# Minibinder substitutions against a GatB/YqeY domain-containing protein

The target is a bacterial GatB/YqeY domain-containing protein.

Target sequence: MKEKLQDDLKVAMKAGDKLRVMTLRGALTEITRLEKDVRRAANENEIVQILKRERARRDEAIEFARKGGRQDLVEQNQTEAQILDGYLPAALGPDEIKAAIAAQIAAGTSQIGPIMKALRDQFGARLDGKMASELVKQTLASK

Starting binder sequence: MRKMSPEALFFFLYLSFRRFSEQMELARENIEESGSPEEKFEAYRELMEILGDFLDEIKKILRQ

Predicted starting complex, target first:
């Protein structure tokens, strides 16, 4: 994955896509910092974890920008988030999330908090937290 | 009247400075590791792009 990020950075630089350049260079910077700390190449799982963390920082930035009334920063960070999502594992569909929720309920978990924690622990970046939360609420209300 | 809280402003400034500092460190290392004049030229061009992007980002954050 590191090589794909490097190649895509070169393409973005030639295209003048500044937000993509900034986003990919930032991710590669974090990968390189890890590699210096551990004195070896980052493996694919480590790269995915870095990208997840970078993605989560965009959500935090969006919340700050919304509270500050800065729609331009909201849109910028949303675009950066979409760029990072392109490198992460495919998100679970609604049917997959519903099946996982049913499994948690069958295992004896009946509250939204513990169910959400279990789903996040199980699926990580594949879980759309907003969609999952809505589906959990719908499932619990129907019971 | 300010539109962004001090906490939000510091958050964005901190992120920009941290990103810039880390990118500049790697850009400096790339310059030092480059052997040919052509490689050094491209390394300096990349350094200038990082600086320009940082300045543009700061200007955007401070626009109120």
């Amino acid at each position: 994955m590191k090589e794909k990020l490097q190649d895509d950075l070169k393409v973005a630089m030639k295209a003048g896509d500044k937000l993509r350049v900034m986003t990919l260079r930032g991710a590669l910077t974090e990968i390189t910092r890890l590699e210096k700390d551990v004195r070896r190449a980052a493996n694919e799982n480590e790269i995915v974890q870095i990208l997840k963390r970078e993605r989560a920082r965009r959500d935090e930035a969006i919340e700050f920008a919304r509270k500050g009334g800065r729609q331009d920063l909201v849109e910028q960070n949303q675009t950066e988030a979409q760029i990072l999502d392109g490198y992460l594992p495919a998100a679970l569909g609604p049917d997959e999330i519903k099946a996982a929720i049913a499994a948690q309920i069958a295992a004896g978990t009946s509250q939204i908090g513990p169910i959400m924690k279990a789903l996040r622990d199980q699926f990580g970046a594949r879980l759309d937290g907003k969609m999952a939360s809505e589906l959990v609420k719908q499932t619990l209300a129907s019971k | 009247m300010r539109k962004m809280s001090p906490e939000a402003l510091f958050f964005f400034l901190y992120l920009s400075f941290r990103r810039f500092s880390e990118q500049m460190e790697l850009a400096r290392e790339n310059i030092e590791e480059s052997g040919s004049p052509e490689e050094k030229f491209e390394a300096y061009r990349e350094l200038m792009e990082i600086l320009g992007d940082f300045l543009d980002e700061i200007k955007k954050i401070l626009r109120q």

Every structure and outcome here is computed, and none rests on a measurement.

## Arg19 to Val, Glu22 to Gly

The predicted effect of changing binder Arg19 to Val and Glu22 to Gly is to strengthen binding. Both lie in helix 1, and both start near a like charge: Arg19 by target Arg58, and Glu22 by target Glu30. Val19 instead rests against target Arg25 and Gly26, while Gly22 gives up a salt bridge to target Arg33. Reduced repulsion and new packing plausibly outweigh that loss. This mutant becomes the reference, the design on which further substitutions are made and judged.

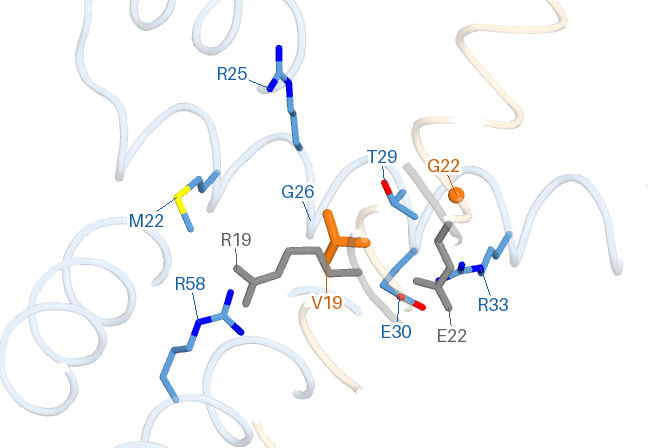
Arg19 to Val and Glu22 to Gly, with old side chains gray, new ones orange, and target residues including Arg25, Gly26, Glu30, Arg33 and Arg58 blue. In every panel, a dashed line is a polar contact in that particular model; the text goes by what most predictions agree on, which may be fewer bonds.

## Phe11 to Ile, Gly22 to Ser, Glu29 to Arg

Under Phe11 to Ile, Gly22 to Ser and Glu29 to Arg, the modelled interface becomes far weaker. The mutant cannot be placed reliably, so only the old contacts offer clues. Binder Phe11 covers target Glu60, Ala61 and Phe64, and binder Glu29 pairs with target Lys36. Losing the ring and putting a positive charge near that lysine could both hurt. The reference stands.

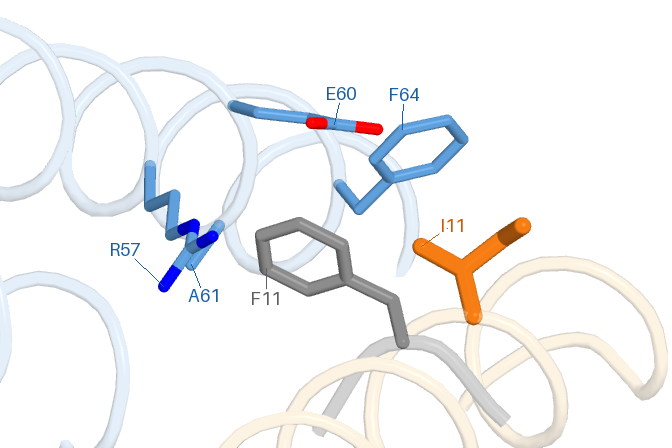
Phe11 to Ile, with target Arg57, Glu60, Ala61 and Phe64.

## Glu7 to Met, Arg18 to Gln

The short version for Glu7 to Met with Arg18 to Gln: worse predicted binding. Binder Glu7 lies against target Phe64, which Met7 only grazes. Binder Arg18, although close to target arginines, forms a salt bridge with target Glu30 and contacts target Arg33; Gln18 keeps just a faint touch on Arg33. Thinner contact at both helix 1 sites may explain the decline, and neither substitution is kept.

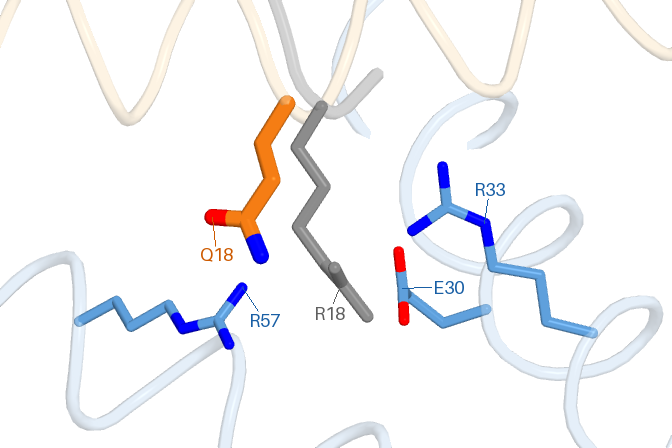
Arg18 to Gln, with target Glu30, Arg33 and Arg57.

## Ala8 to Leu, Leu15 to Phe

Note on Ala8 to Leu with Leu15 to Phe: computed binding goes down sharply. No dependable complex emerges. In the reference, binder Ala8 sits against target Phe64 and binder Leu15 scarcely reaches target Arg57. Both replacements add bulk to helix 1, so crowding is possible, though neither can be singled out. Both are dropped.

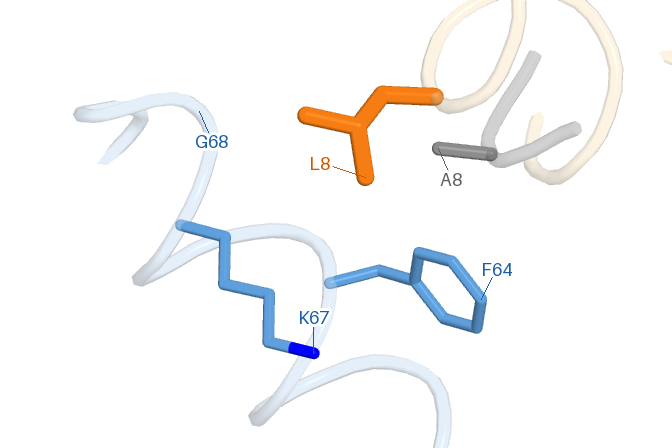
Ala8 to Leu, with target Phe64, Lys67 and Gly68.

## Gln23 to Thr, Leu26 to Asn

With Gln23 to Thr and Leu26 to Asn, affinity is expected to stay about where it is. Binder Thr23 preserves the glutamine's packing against target Arg25 and its hydrogen bond to target Thr29. Binder Asn26 only brushes target Thr32, where leucine packed. Elsewhere, binder Glu46 gains a salt bridge to target Arg25 as binder Glu25 loses one to target Lys36. These shifts may roughly cancel, and the reference is unchanged.

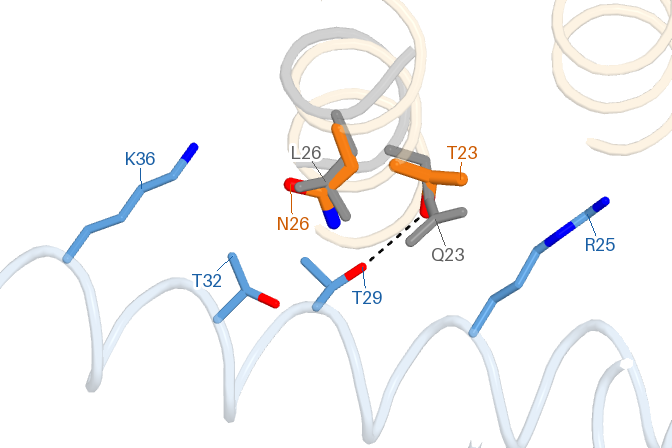
Gln23 to Thr and Leu26 to Asn, with target Arg25, Thr29, Thr32 and Lys36.

## Arg2 to Leu, Phe12 to Trp, Lys60 to Ser

Changing Arg2 to Leu, Phe12 to Trp and Lys60 to Ser renders the binder far less potent in the prediction. Its position on the target is unresolved. In the reference, binder Phe12 nestles among target Ala61, Phe64, Ala65 and Leu73, where tryptophan may be too large. Binder Arg2 hydrogen-bonds to the backbone of target Lys67, and binder Lys60 reaches target Arg70, Asp72, Leu73 and Gln76, so other contacts are also at risk. The mutant is set aside.

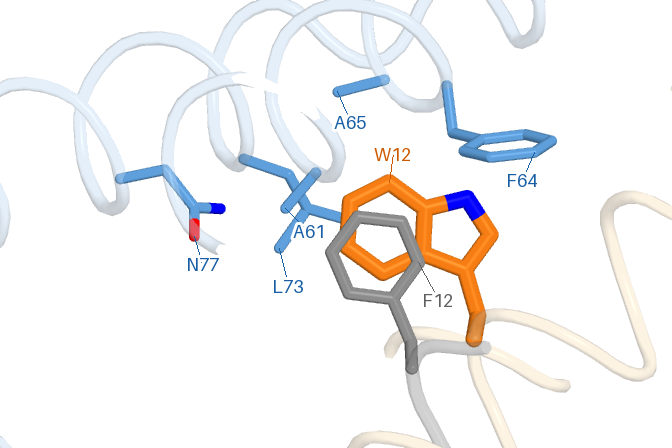
Phe12 to Trp, with target Ala61, Phe64, Ala65, Leu73 and Asn77.

## Arg2 to Ser, Phe12 to Trp, Arg18 to Val

What Arg2 to Ser, Phe12 to Trp and Arg18 to Val do to predicted binding is weaken it greatly. Again there is no trustworthy bound structure. Trp12 is shared with the previous mutant, which adds to the suspicion that it fits poorly. However, both mutants also remove binder Arg2, and Val18 cannot form the salt bridge to target Glu30. Nothing carries forward.

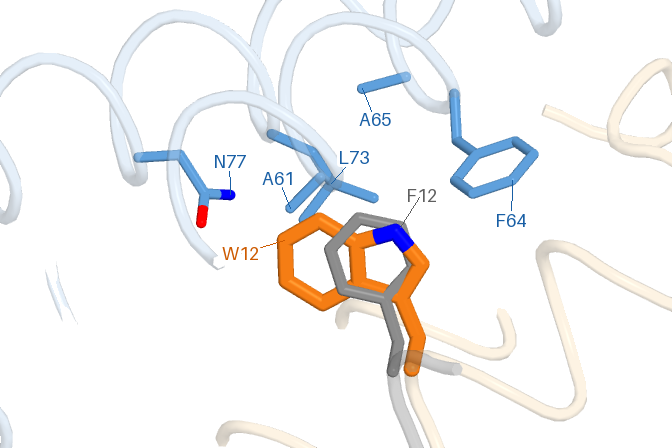
Phe12 to Trp, shown among target Ala61, Phe64, Ala65 and Leu73.

## Leu15 to Glu, Glu57 to Gln

Under Leu15 to Glu and Glu57 to Gln, the interface is predicted to become stronger. Where binder Leu15 hardly met target Arg57, Glu15 forms salt bridges with target Arg57 and Arg58. In helix 2, binder Gln57 retains the glutamate's packing against target Met22 and its hydrogen bond to target Gln76. An acid facing the basic patch seems the likelier source of the gain, although it is not tested alone. This mutant is the new reference.

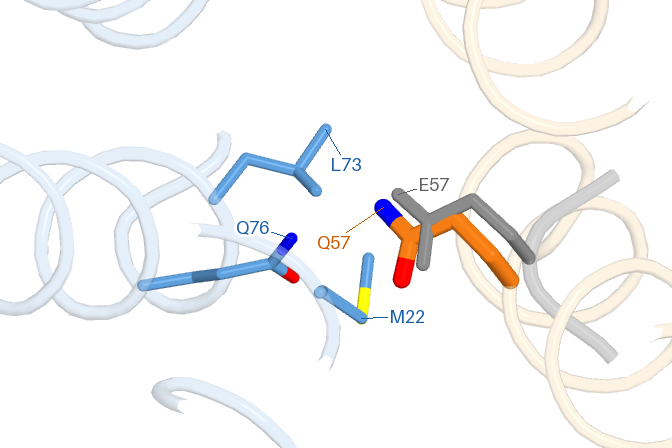
Glu57 to Gln, with target Met22, Leu73 and Gln76.

## Phe17 to Glu, Gln23 to Ile, Asn30 to Glu

The short version for Phe17 to Glu, Gln23 to Ile and Asn30 to Glu: much worse binding is expected. Binder Ile23 still touches target Arg25 but loses the hydrogen bonds to its backbone and to target Thr29. Binder positions 17 and 30 have no lasting target contact before or after, so contacts do not explain their part. A charge in place of Phe17 might disturb the binder's own helix packing. The reference holds.

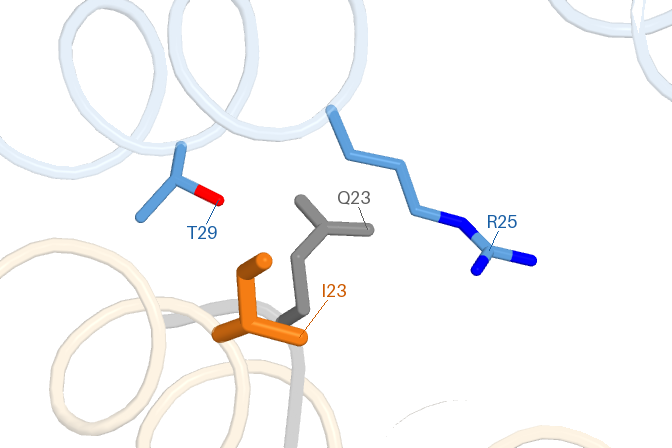
Gln23 to Ile, with target Arg25 and Thr29.

## Phe11 to Ile, Glu46 to Ile

Note on Phe11 to Ile with Glu46 to Ile: modelled binding goes down. Binder Ile11 reaches target Phe64 but no longer Glu60 or Ala61, while binder position 46 contacts target Met13 with either side chain. The smaller footprint at position 11 is the more visible explanation, since a short, branched side chain covers less surface than a ring. Neither substitution is retained.

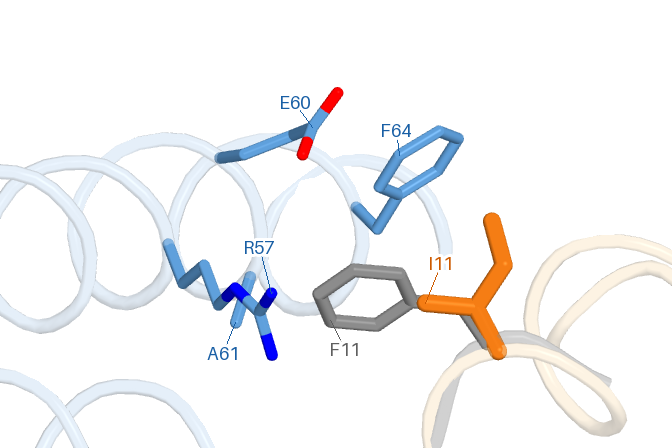
Phe11 to Ile, beside target Arg57, Glu60, Ala61 and Phe64.

## Gln23 to Ile, Asp53 to Phe

With Gln23 to Ile and Asp53 to Phe, affinity is predicted to decrease. Binder Ile23 again forfeits the glutamine's hydrogen bonds. In helix 2, Phe53 trades the aspartate's salt bridges with target Lys18 and Arg25 for packing against target Lys18 and Met22. Nonpolar contact apparently does not repay the lost polar interactions on this basic surface. The reference stays.

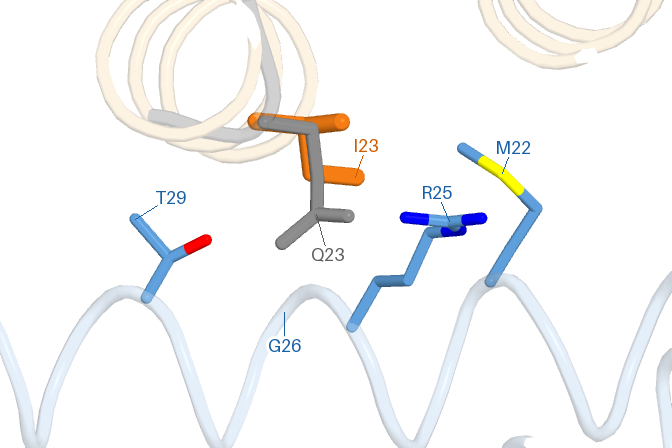
Gln23 to Ile, with target Met22, Arg25, Gly26 and Thr29.

## Phe11 to Tyr, Gly22 to Arg

Changing Phe11 to Tyr and Gly22 to Arg is computed to make the binder more potent at binding the target. Tyr11 keeps the ring's contacts and adds a hydrogen bond to the backbone of target Ala61. Where glycine made little contact, binder Arg22 lies along target Glu30 and Arg33. It forms a salt bridge with Glu30, which the original Glu22 probably repelled, though it now shares a charge with nearby Arg33. Both substitutions enter the reference.

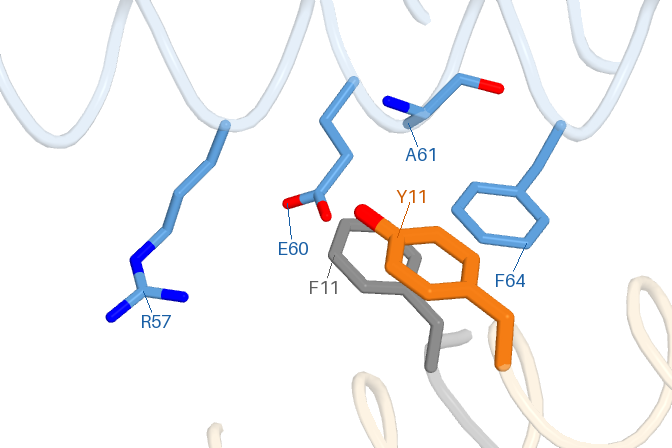
Phe11 to Tyr, with target Arg57, Glu60, Ala61 and Phe64.

## Tyr11 to Phe, Lys60 to Leu

What Tyr11 to Phe and Lys60 to Leu do to predicted binding is leave it about as it is. Binder Phe11 loses the hydrogen bond but keeps the packing. Binder Leu60 holds on to target Leu73 and a backbone hydrogen bond with target Arg70, while releasing target Asp72 and Gln76. Unless the substitutions offset each other, the tyrosine hydroxyl matters little, which would point to Arg22 for the previous gain. The reference keeps Tyr11 and Lys60.

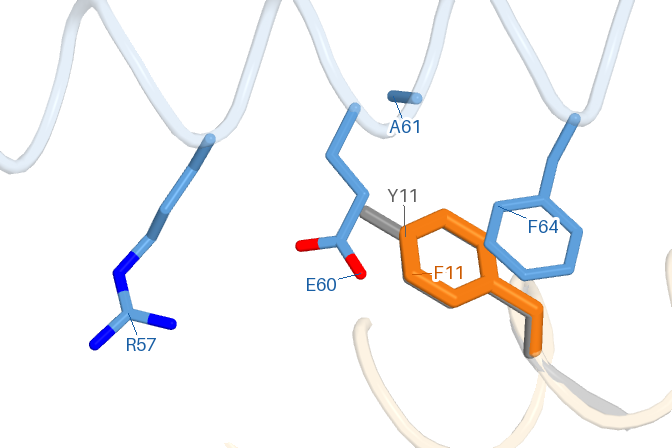
Tyr11 to Phe, with target Arg57, Glu60, Ala61 and Phe64.

## Tyr11 to Ile, Lys60 to Glu, Ile61 to Phe

Under Tyr11 to Ile, Lys60 to Glu and Ile61 to Phe, the computed interface becomes much weaker. The mutant finds no convincing placement. It lacks the ring at position 11, and its Glu60 could bring a negative charge close to target Asp72. Phe61 might also upset the backbone hydrogen bond between binder Ile61 and target Arg70. These possibilities cannot be separated, and the mutant is discarded.

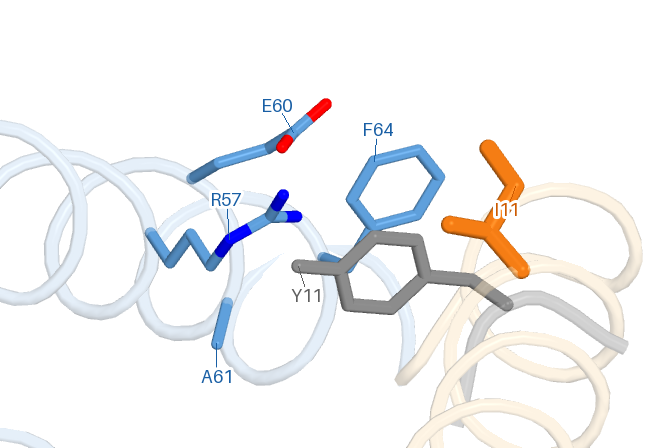
Tyr11 to Ile, with the mutant overlaid on the reference's pose beside target Arg57, Glu60, Ala61 and Phe64.

## Met4 to Gln, Tyr11 to Met

The short version for Met4 to Gln with Tyr11 to Met: poorer predicted binding. In the binder's opening loop, Gln4 maintains contact with target Arg70 and adds a hydrogen bond to it. Binder Met11 still meets target Ala61 and Phe64, but loses target Glu60 and the bond to the Ala61 backbone. As with isoleucine, the missing ring is a plausible cause. The reference is retained.

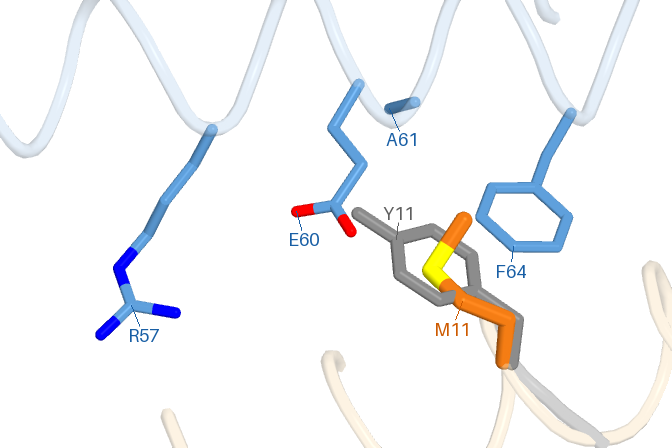
Tyr11 to Met, with target Arg57, Glu60, Ala61 and Phe64.

## Phe12 to Ile, Asp56 to Met

Note on Phe12 to Ile with Asp56 to Met: expected binding falls steeply. Binder Ile12 contacts target Phe64 and Ala65 but misses Ala61 and Leu73, and neighbouring Tyr11 loses its hydrogen bond. Binder position 56 makes no consistent target contact in either form, so an underfilled hydrophobic site at position 12 is the likelier cause. Neither substitution is adopted.

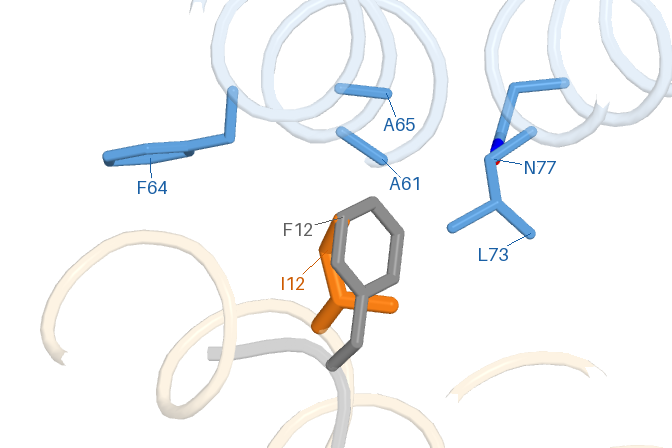
Phe12 to Ile, with target Ala61, Phe64, Ala65, Leu73 and Asn77.

## Ala8 to Val, Ala43 to Ile, Lys60 to Leu

With Ala8 to Val, Ala43 to Ile and Lys60 to Leu, affinity is predicted to increase. Binder Ala8 only skims target Phe64 and Gly68 in this reference, whereas Val8 packs against both and against target Lys67. Salt bridges appear from binder Glu7 to target Lys67 and from binder Arg63 to target Asp72, while binder Glu29 loses its bridge to target Lys36.

Binder position 43 has no stable contact either way. Leu60 again keeps target Arg70 and Leu73 but not Asp72 or Gln76, and it belonged to a neutral mutant earlier. Val8 is therefore a plausible contributor, though it is not isolated. All three substitutions are kept.

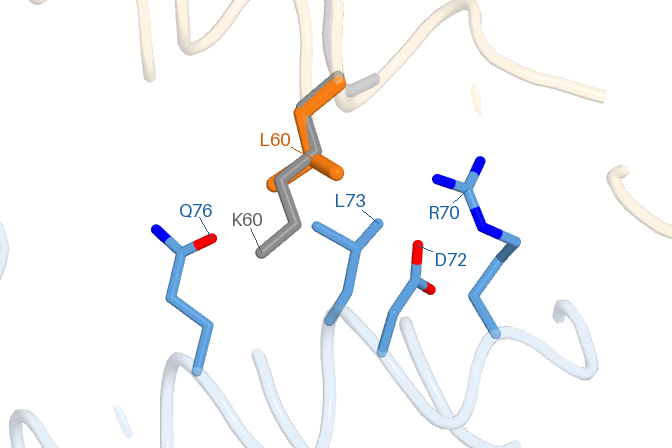
Lys60 to Leu, with target Arg70, Asp72, Leu73 and Gln76.

## The resulting design

This last mutant is the best overall, with a confidently modelled interface and far better predicted binding than the start. It carries Ala8 to Val, Phe11 to Tyr, Leu15 to Glu, Arg19 to Val, Glu22 to Arg, Ala43 to Ile, Glu57 to Gln and Lys60 to Leu.

Final binder sequence: MRKMSPEVLFYFLYESFRVFSRQMELARENIEESGSPEEKFEIYRELMEILGDFLDQIKLILRQ

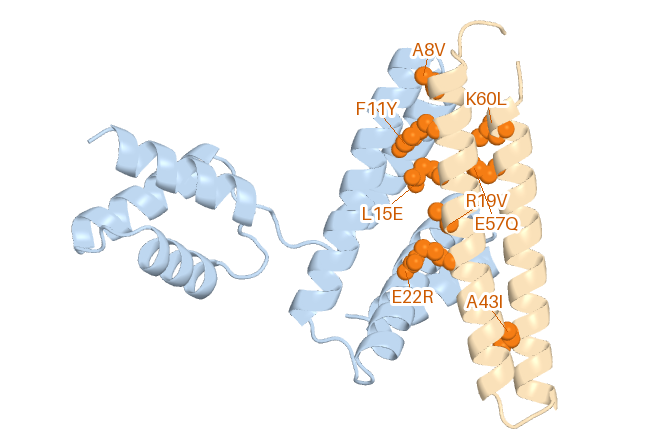
The whole final complex, with the target pale blue, the binder pale orange, and side chains that differ from the start as orange spheres.

## What the target wants from a binder

The predictions favor aromatic rings at binder positions 11 and 12, set against target Ala61 and Phe64. Tyr or Phe serves at 11, while Phe appears the best fit at 12, where it also reaches target Leu73. Nearby, a compact valine suits position 8, and position 60 accepts Lys or Leu.

Around this hydrophobic patch, they favor complementary charges: binder Glu15 facing target Arg57, binder Arg22 facing target Glu30, and binder Asp53 facing target Lys18 and Arg25. In the final model, binder Glu46 and Glu49 also pair with target Arg25, and binder Glu25, Glu29 and Glu33 meet the patch formed by target Arg33 and Lys36. Position 23 appears to prefer a polar side chain such as Gln or Thr.

The predictions disfavor Ile or Met at binder position 11, Ile or Trp at 12, Ile at 23, Phe at 53, Leu8 combined with Phe15, and Gln or Val in place of Arg18. Like charges with no compensating contact, as at the original Arg19, also seem best avoided. Every mutant combines substitutions, so each of these preferences is an inference, best supported where it recurs, as at positions 11 and 12.